# Editing a nanobody against the quinol monooxygenase YgiN

The target was the quinol monooxygenase YgiN from Bartonella: MIKVIAHFYIKPEFVEKTESLFKELVEKSRKEKGCISYELFEVQGDTGHMVFIETWKDKNALDAHSKTEHFVRIIDELTTMSYKEALVTVMTQKL

The starting nanobody, numbered sequentially rather than by an antibody scheme, was: QWQLVESGGGLVQAGGSLRLSCTASGFTVSKHIMGWYRQTAGNEREWVAFINRRGETNYADSVKGRFTISRDNAKNTVYLQMNSLKPEDTAVYYCAALQIAPGRKSWGQGTPVTVSS

Co-folded model of the target and the binder:
């Protein structure tokens, strides 16, 4: 099992504009083969700080996710509306 | 093998300009989010600019209006035009190709820039 925590830092003026992009990414990612769970959270008290919490069957499923049309397009758009670089941690289940 | 080679760094007076180049081999720059980063001694690398697959750009506040990221797809090269340089822009500049998931970057070796007052 692969766990992913991905932090995005959306400029405050773009938070409303990005809502549909985040929604589409979650909905389409949940339908991908090997996606076990895919959830988005906003950090309380930190406007625009969005956190994905993802679980993938294996590395191949995660690699395939990164090549999908919805991932490539939406990440490109989110990057142009962020005030700093995304922070992504990929973890292998140990126990 | 993916390779990135930065060039164009050097010593320049405050208020001056430099253009950094980053030439890629083993992959096509227009198929990736490309970025410039910089690092001063004892500090983490900090983001400077991104250019996405569609050619759209984003900049750190500290360089916005002074720096311009661009690319030449025919030369498989990304540029950083640095204008109105300040001593605080002194750093080693790195080019990167981003792979957001799985959270990896392919880095160049860096090109040093020194801005004297």
């Amino acid at each position: 099992m692969i766990k992913v925590i991905a932090h995005f830092y959306i400029k405050p003026e773009f938070v409303e504009k990005t809502e549909s992009l985040f929604k589409e990414l979650v909905e389409k990612s949940r339908k991908e083969k090997g996606c076990i769970s895919y959830e988005l959270f906003e950090v309380q008290g930190d406007t625009g700080h969005m956190v994905f919490i993802e679980t993938w069957k294996d590395k191949n499923a995660l690699d395939a996710h990164s090549k999908t049309e919805h991932f490539v397009r939406i990440i490109d758009e989110l990057t142009t509306m962020s005030y700093k670089e995304a922070l992504v941690t990929v973890m292998t289940q140990k126990l | 093998q993916w390779q990135l080679v930065e060039s164009g760094g050097g010593l320049v007076q405050a208020g001056g300009s430099l253009r950094l180049s980053c030439t890629a081999s083993g992959f096509t720059v227009s198929k990736h989010i490309m970025g410039w980063y910089r690092q001063t001694a004892g500090n983490e690398r900090e983001w400077v600019a991104f250019i996405n697959r569609r050619g759209e750009t984003n900049y750190a506040d500290s360089v916005k209006g002074r720096f311009t990221i661009s690319r030449d797809n025919a030369k498989n090269t990304v540029y950083l035009q640095m204008n109105s340089l300040k001593p605080e822009d002194t750093a080693v500049y790195y080019c990167a190709a981003l792979q957001i998931a799985p959270g990896r970057k392919s880095w160049g070796q860096g090109t040093p820039v020194t801005v004297s007052s």

All structures and binding effects described here were computed, and none was measured.

## The CDR loops and the target's helices

The first candidate made three CDR3 edits: I100Y, A101P and P102G. I100 had rested against the target's F71 and I75, A101 against F71, and P102 had only grazed L62 and V90. Predicted affinity was about the same, so the starting design remained the template for further edits. Y100 kept the same partners, P101 shifted to the target's L62 and S66, and G102 made little contact. The loop seemed to trade contacts without a net gain.

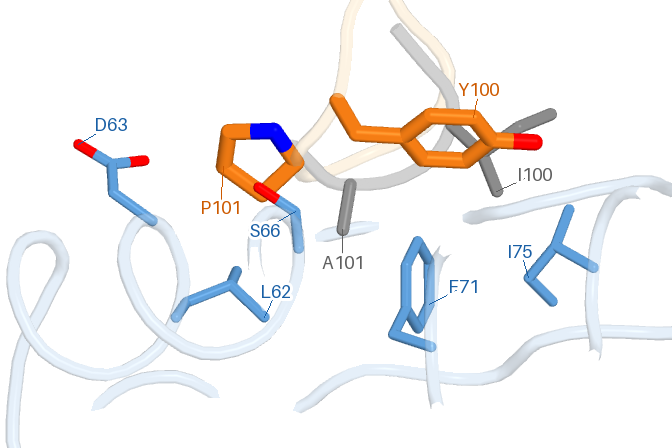
I100Y and A101P near target L62, S66, F71 and I75, with the old binder laid onto the new pose, old side chains in gray, new ones in orange and target residues in blue. Throughout, dashed lines are the polar contacts of just the one model drawn; the description keeps to bonds found in a majority of the models.

Next came H32Y in CDR1 and R53H in CDR2. H32 had no stable target contact, while R53 lay against the target's V72 and D76, forming a salt bridge and a backbone hydrogen bond with D76. This candidate was predicted to bind better and became the template. H53 replaced the salt bridge with a hydrogen bond and kept the other contacts, and the binder's A101 gained contact with target S66. Histidine may have fitted this helix more neatly, although Y32, still without a target partner, could have helped indirectly.

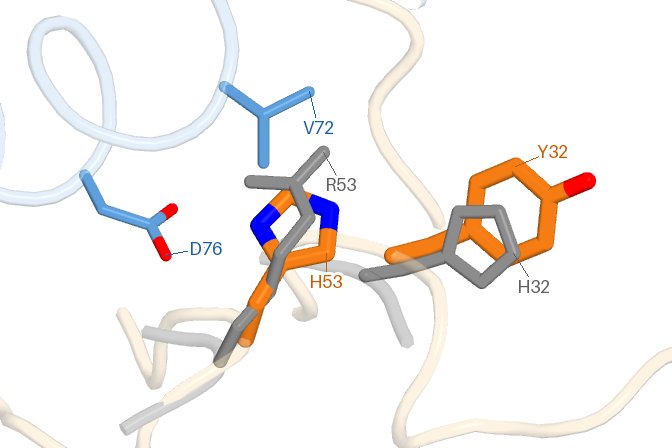
R53H and H32Y, shown with target V72 and D76.

Q99N shortened a CDR3 residue that had no lasting contact with the target. Predicted affinity decreased sharply, and the edit was dropped. The nanobody could no longer be placed reliably, so no contacts explained the loss. Q99 may have supported the shape of the loop.

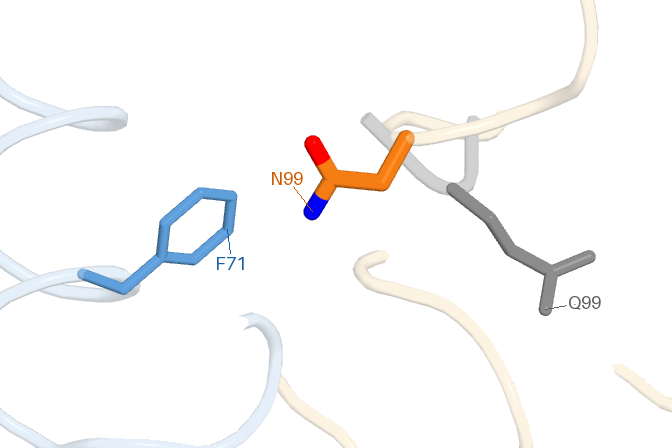
Q99N, shown with target F71.

The following candidate combined E56V in CDR2 with P102T and G103P in CDR3. E56 had leaned on the target's T80, while P102 and G103 had brushed V90 and V88, respectively. It ranked far lower than the template, and its binding position was uncertain. Removing one proline and adding another might have distorted CDR3, but E56V could also have contributed.

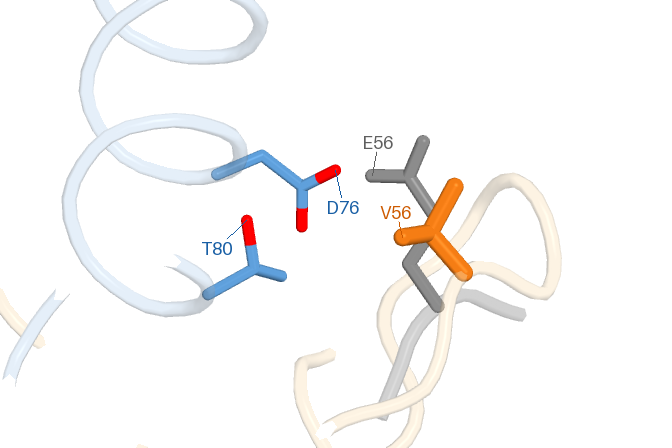
E56V, shown with target D76 and T80.

I33K, I100K and A101W were tried together. I33 in CDR1 had lightly touched the target's I75, D76 and T79, I100 had covered F71 and I75, and A101 had met S66 and F71. The set was predicted to be very harmful and gave no dependable complex. Placing two charges and a bulky ring near a largely nonpolar patch was a plausible cause.

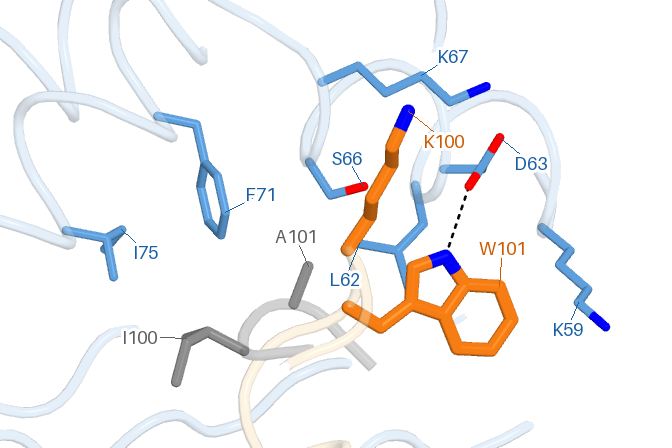
A101W and I100K, with target residues including L62, S66, F71 and I75.

Another candidate paired R54K in CDR2 with R104Y in CDR3. R54 had skimmed the target's R73, D76 and E77, and R104 had no regular partner. The modelled interaction became much weaker, with no clear binding arrangement. The sparse contacts of the two arginines did not explain so large a loss.

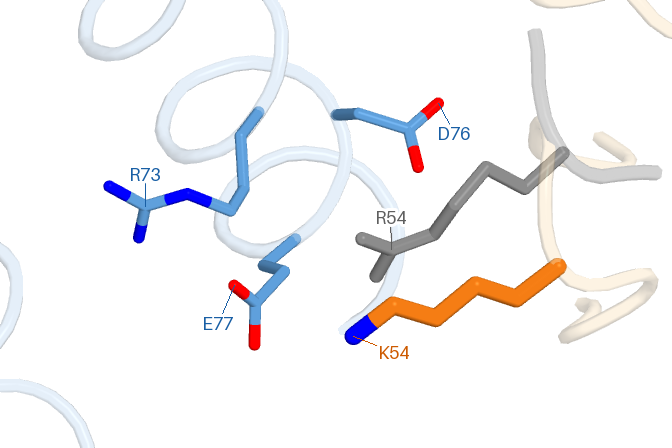
R54K, shown with target R73, D76 and E77.

R54Y then changed only the arginine beside the target's R73, D76 and E77. This candidate was predicted to bind worse, and the template was kept. Y54 settled against D76, but the binder's E56 lost contact with target T80. A positive side chain may have suited the acidic D76 and E77 better than a neutral ring did.

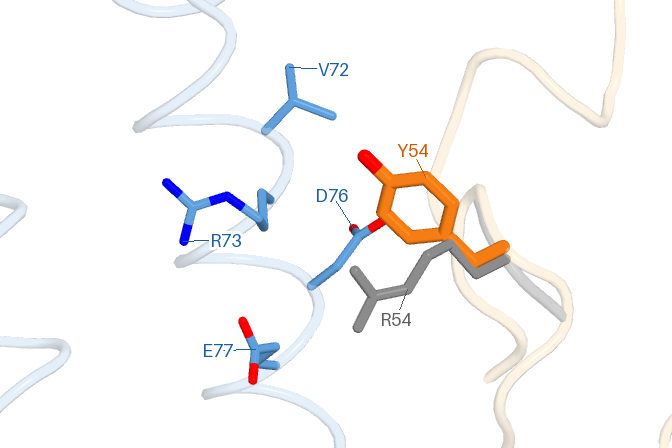
R54Y, shown with target V72, R73, D76 and E77.

F50Y, E56Y and G103K came next. F50 in CDR2 had lain against the target's E85 and E56 against T80, while G103 had just reached V88. Predicted affinity decreased greatly, and no trustworthy pose emerged. All three edits added bulk, so crowding was possible, though none could be singled out.

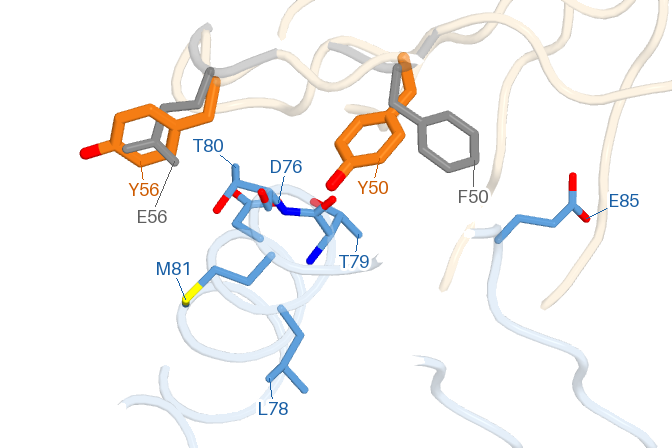
F50Y and E56Y near target T79, T80 and E85, with the variant laid onto the earlier design's pose.

## The CDR3 tip and the CDR2 hydrogen bonds

P102L replaced the CDR3 proline that had made only glancing contact with the target's V90. The modelled interaction became much stronger, and this candidate became the template. L102 now nestled against target L62. Meanwhile, the binder's N58 lost its hydrogen bond to target K11, and I100 lost its packing against F71 and I75. The new hydrophobic contact, perhaps helped by a freer backbone, apparently outweighed those losses.

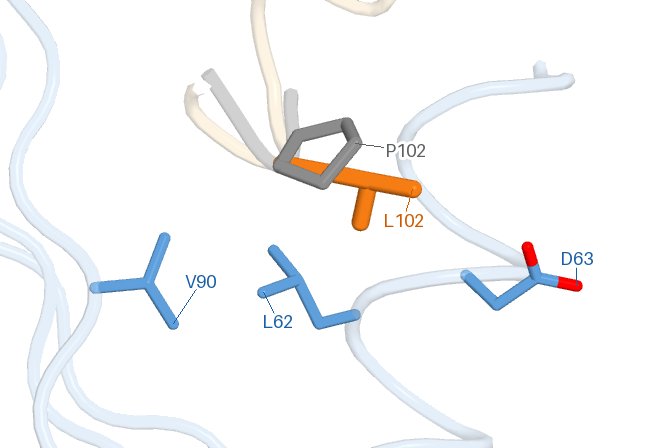
P102L, shown with target L62, D63 and V90.

On this template, N58Q was combined with A101Y. N58 in CDR2 had hydrogen-bonded to the target backbone at T79 and S82 and touched T80, while A101 had sat against S66 and F71. The pair ranked far lower, and its placement on the target was unresolved. A longer amide might have missed the backbone, or tyrosine might have been too large for alanine's space.

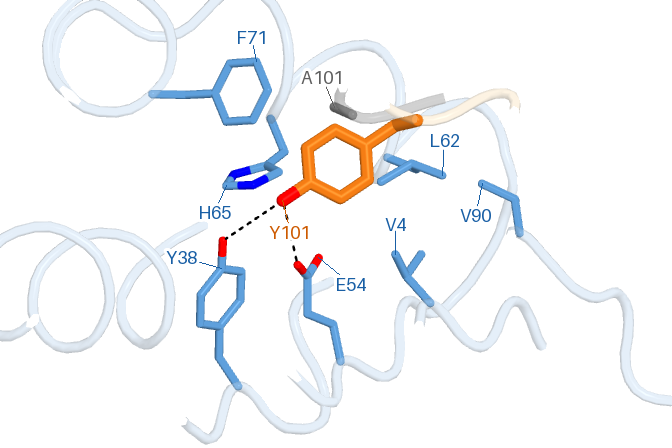
A101Y, with target residues including L62, H65 and F71.

N52S and E56Y both altered CDR2. N52 had packed against the target's D76 and hydrogen-bonded to its backbone, and E56 had touched T80. Together the edits were predicted to be harmful. S52 still hydrogen-bonded to D76, though no longer to its backbone, and Y56 still met T80, but the framework residue W47 lost contact with target E85. The backbone bond may have helped to align the nanobody.

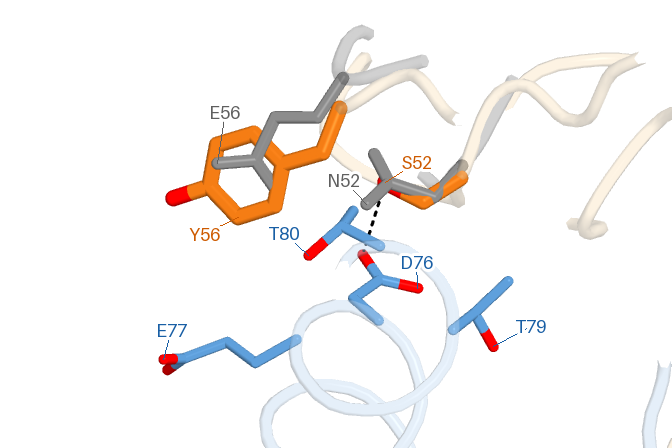
N52S and E56Y, shown with target D76, E77, T79 and T80.

A101P was then tested alone, at the alanine facing the target's S66 and F71. The candidate was predicted to bind far worse. P101 kept both partners, so the contacts did not account for the result. The same edit had been tolerated alongside I100Y and P102G, which suggested that proline's rigidity might be acceptable beside a flexible glycine but costly beside leucine.

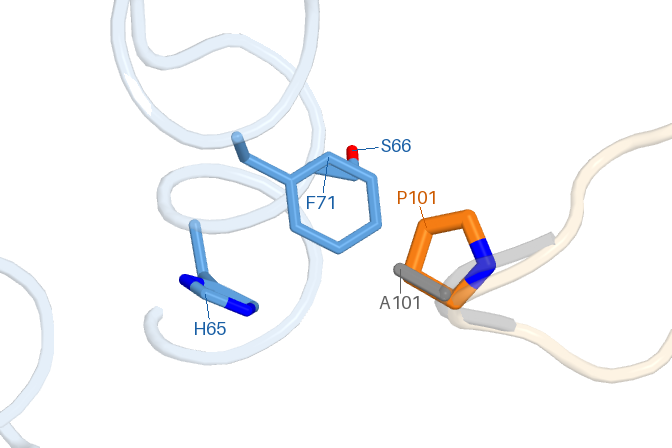
A101P, shown with target H65, S66 and F71.

The next candidate carried F50L and N52K. F50 had no persistent target contact in this template, whereas N52 held the backbone of target D76. The modelled interaction weakened greatly. K52 kept that bond and added contacts with the target's T79 and T80, while L50 scarcely reached T79. However, the binder's R54 moved against the like-charged target R73, W47 lost contact with K84 and E85, and E56 with T80. The long lysine may have gained local contacts by displacing the wider interface.

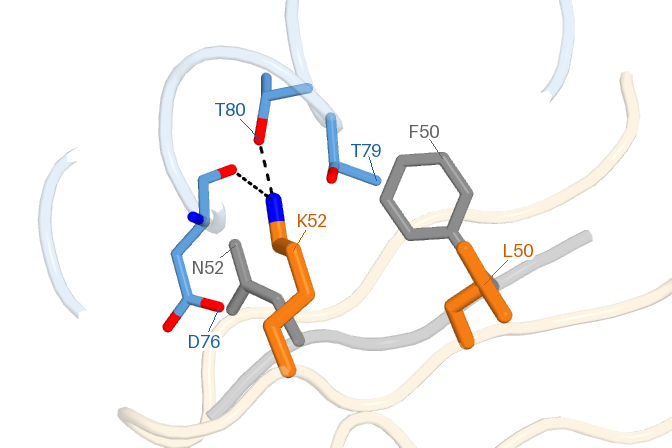
N52K and F50L, shown with target D76, T79 and T80.

F50T, N52Q and A101L changed the same CDR2 pair, of which only N52 gripped the target at D76, plus the alanine beside target S66 and F71. This combination ranked far lower and yielded no reliable structure of the complex. That was consistent with limited room at positions 52 and 101, without isolating either.

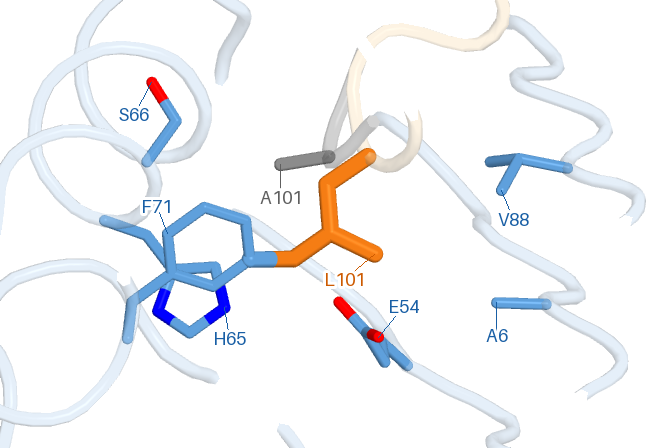
A101L, with target residues including H65, S66 and F71.

## The target surfaces around L62 and T79

R54K returned, now with L102M. The backbone of R54 had hydrogen-bonded to the target's D76, and L102 had rested on L62. The edits were predicted to be harmless but offered no clear gain, so the template stayed. M102 reached both L62 and D63, K54 only brushed D76, and the binder's I100 regained target I75. Methionine seemed a fair hydrophobic substitute for leucine. The tolerance of K54 also hinted that R104Y had driven the earlier loss, albeit on a different template.

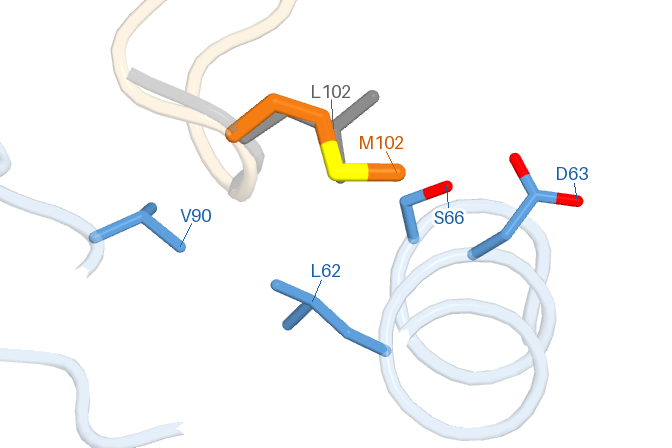
L102M, shown with target L62, D63, S66 and V90.

I33A and L102R edited the isoleucine lying loosely by the target's I75, D76 and T79, and the leucine on L62. A large decrease in predicted affinity followed. R102 formed a salt bridge with target D63, but gave up L62 and approached the positive K59. A33 had no consistent contact, the binder's W47 lost target K84 and E85, and R54 lost its bond to D76. The salt bridge probably could not repay the lost packing, although either edit could have been responsible.

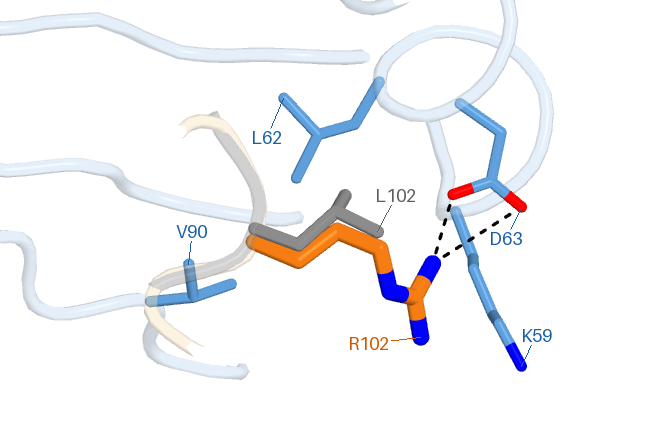
L102R, shown with target K59, L62, D63 and V90.

F50L, R54K and L102F were then combined. F50 had lacked a steady partner, R54 had bonded through its backbone to target D76, and L102 had contacted target L62. Predicted affinity increased, and all three edits entered the template. F102 spread across L62 and D63, while L50 and K54 touched the target only lightly. The binder's I33 and I100 now packed against target T79 and I75, respectively, and N58 recovered its bond to K11, though E56 lost T80. The broad aromatic ring was a plausible source of the gain, but the smaller L50 might also have let its neighbors settle closer.

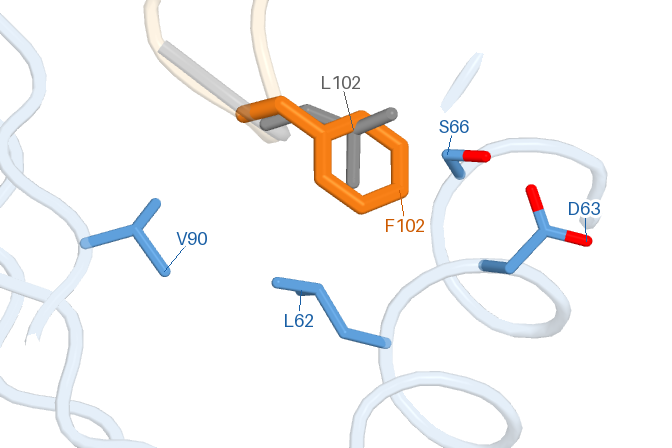
L102F, shown with target L62, D63, S66 and V90.

I33F enlarged the CDR1 residue that now sat against the target's T79. The candidate was predicted to bind much worse and was not kept. F33 contacted target I75, D76 and T79, but the binder's N58 lost its hydrogen bond to K11. P102L had improved the ranking despite losing that same bond, so a poor fit of the ring seemed the likelier cause.

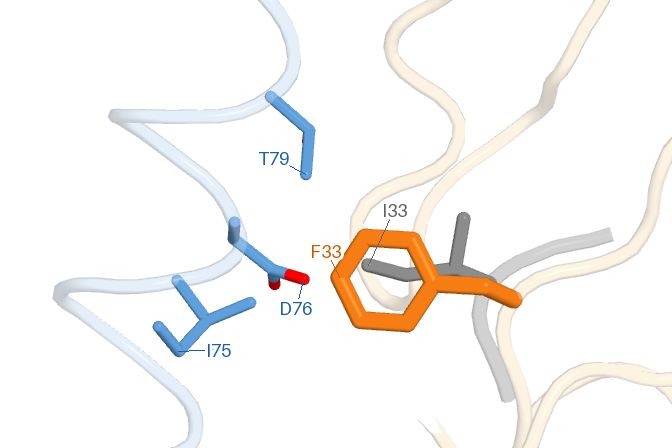
I33F, shown with target I75, D76 and T79.

## The whole interface

The best design carried H32Y, F50L, R53H, R54K and P102F. It ranked far higher than the starting nanobody, and its interface was predicted with confidence.

Its sequence was: QWQLVESGGGLVQAGGSLRLSCTASGFTVSKYIMGWYRQTAGNEREWVALINHKGETNYADSVKGRFTISRDNAKNTVYLQMNSLKPEDTAVYYCAALQIAFGRKSWGQGTPVTVSS

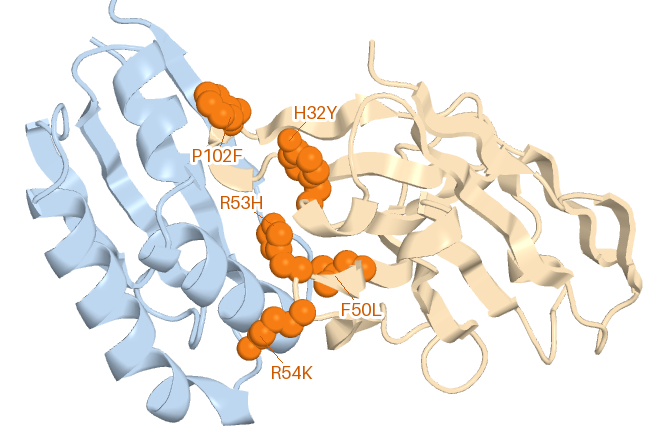
The final complex, with the target in pale blue, the binder in pale orange and side chains that differ from the start as orange spheres.

In CDR3, the predictions favored a sizeable hydrophobic residue at position 102 against the target's L62. Leucine gave the only gain traced to a single edit, and methionine and phenylalanine also appeared suitable. Beside it, they favored a small alanine at 101 against target S66 and F71, with I100 retained on I75.

In CDR2, they favored compact hydrogen-bonding side chains: N52 and H53 at the target's D76, and N58 at K11 and the backbone of T79 and S82. Position 54 appeared to suit arginine or lysine, and position 33 in CDR1 did best as isoleucine. The binder's Y37, W47 and K105 held the target's K84 and E85 region through aromatic packing, a hydrogen bond and a salt bridge, but were never varied.

The predictions disfavored shortening Q99, putting phenylalanine at 33 or tyrosine at 54, and placing proline at 101 beside L102. Bulky residues at 101, longer ones at 52 and positive charges at 33, 100 or 102 also fared poorly, though only combinations tested them. Extra contacts at one residue did not ensure better predicted binding, so each edit had to be judged across the whole interface.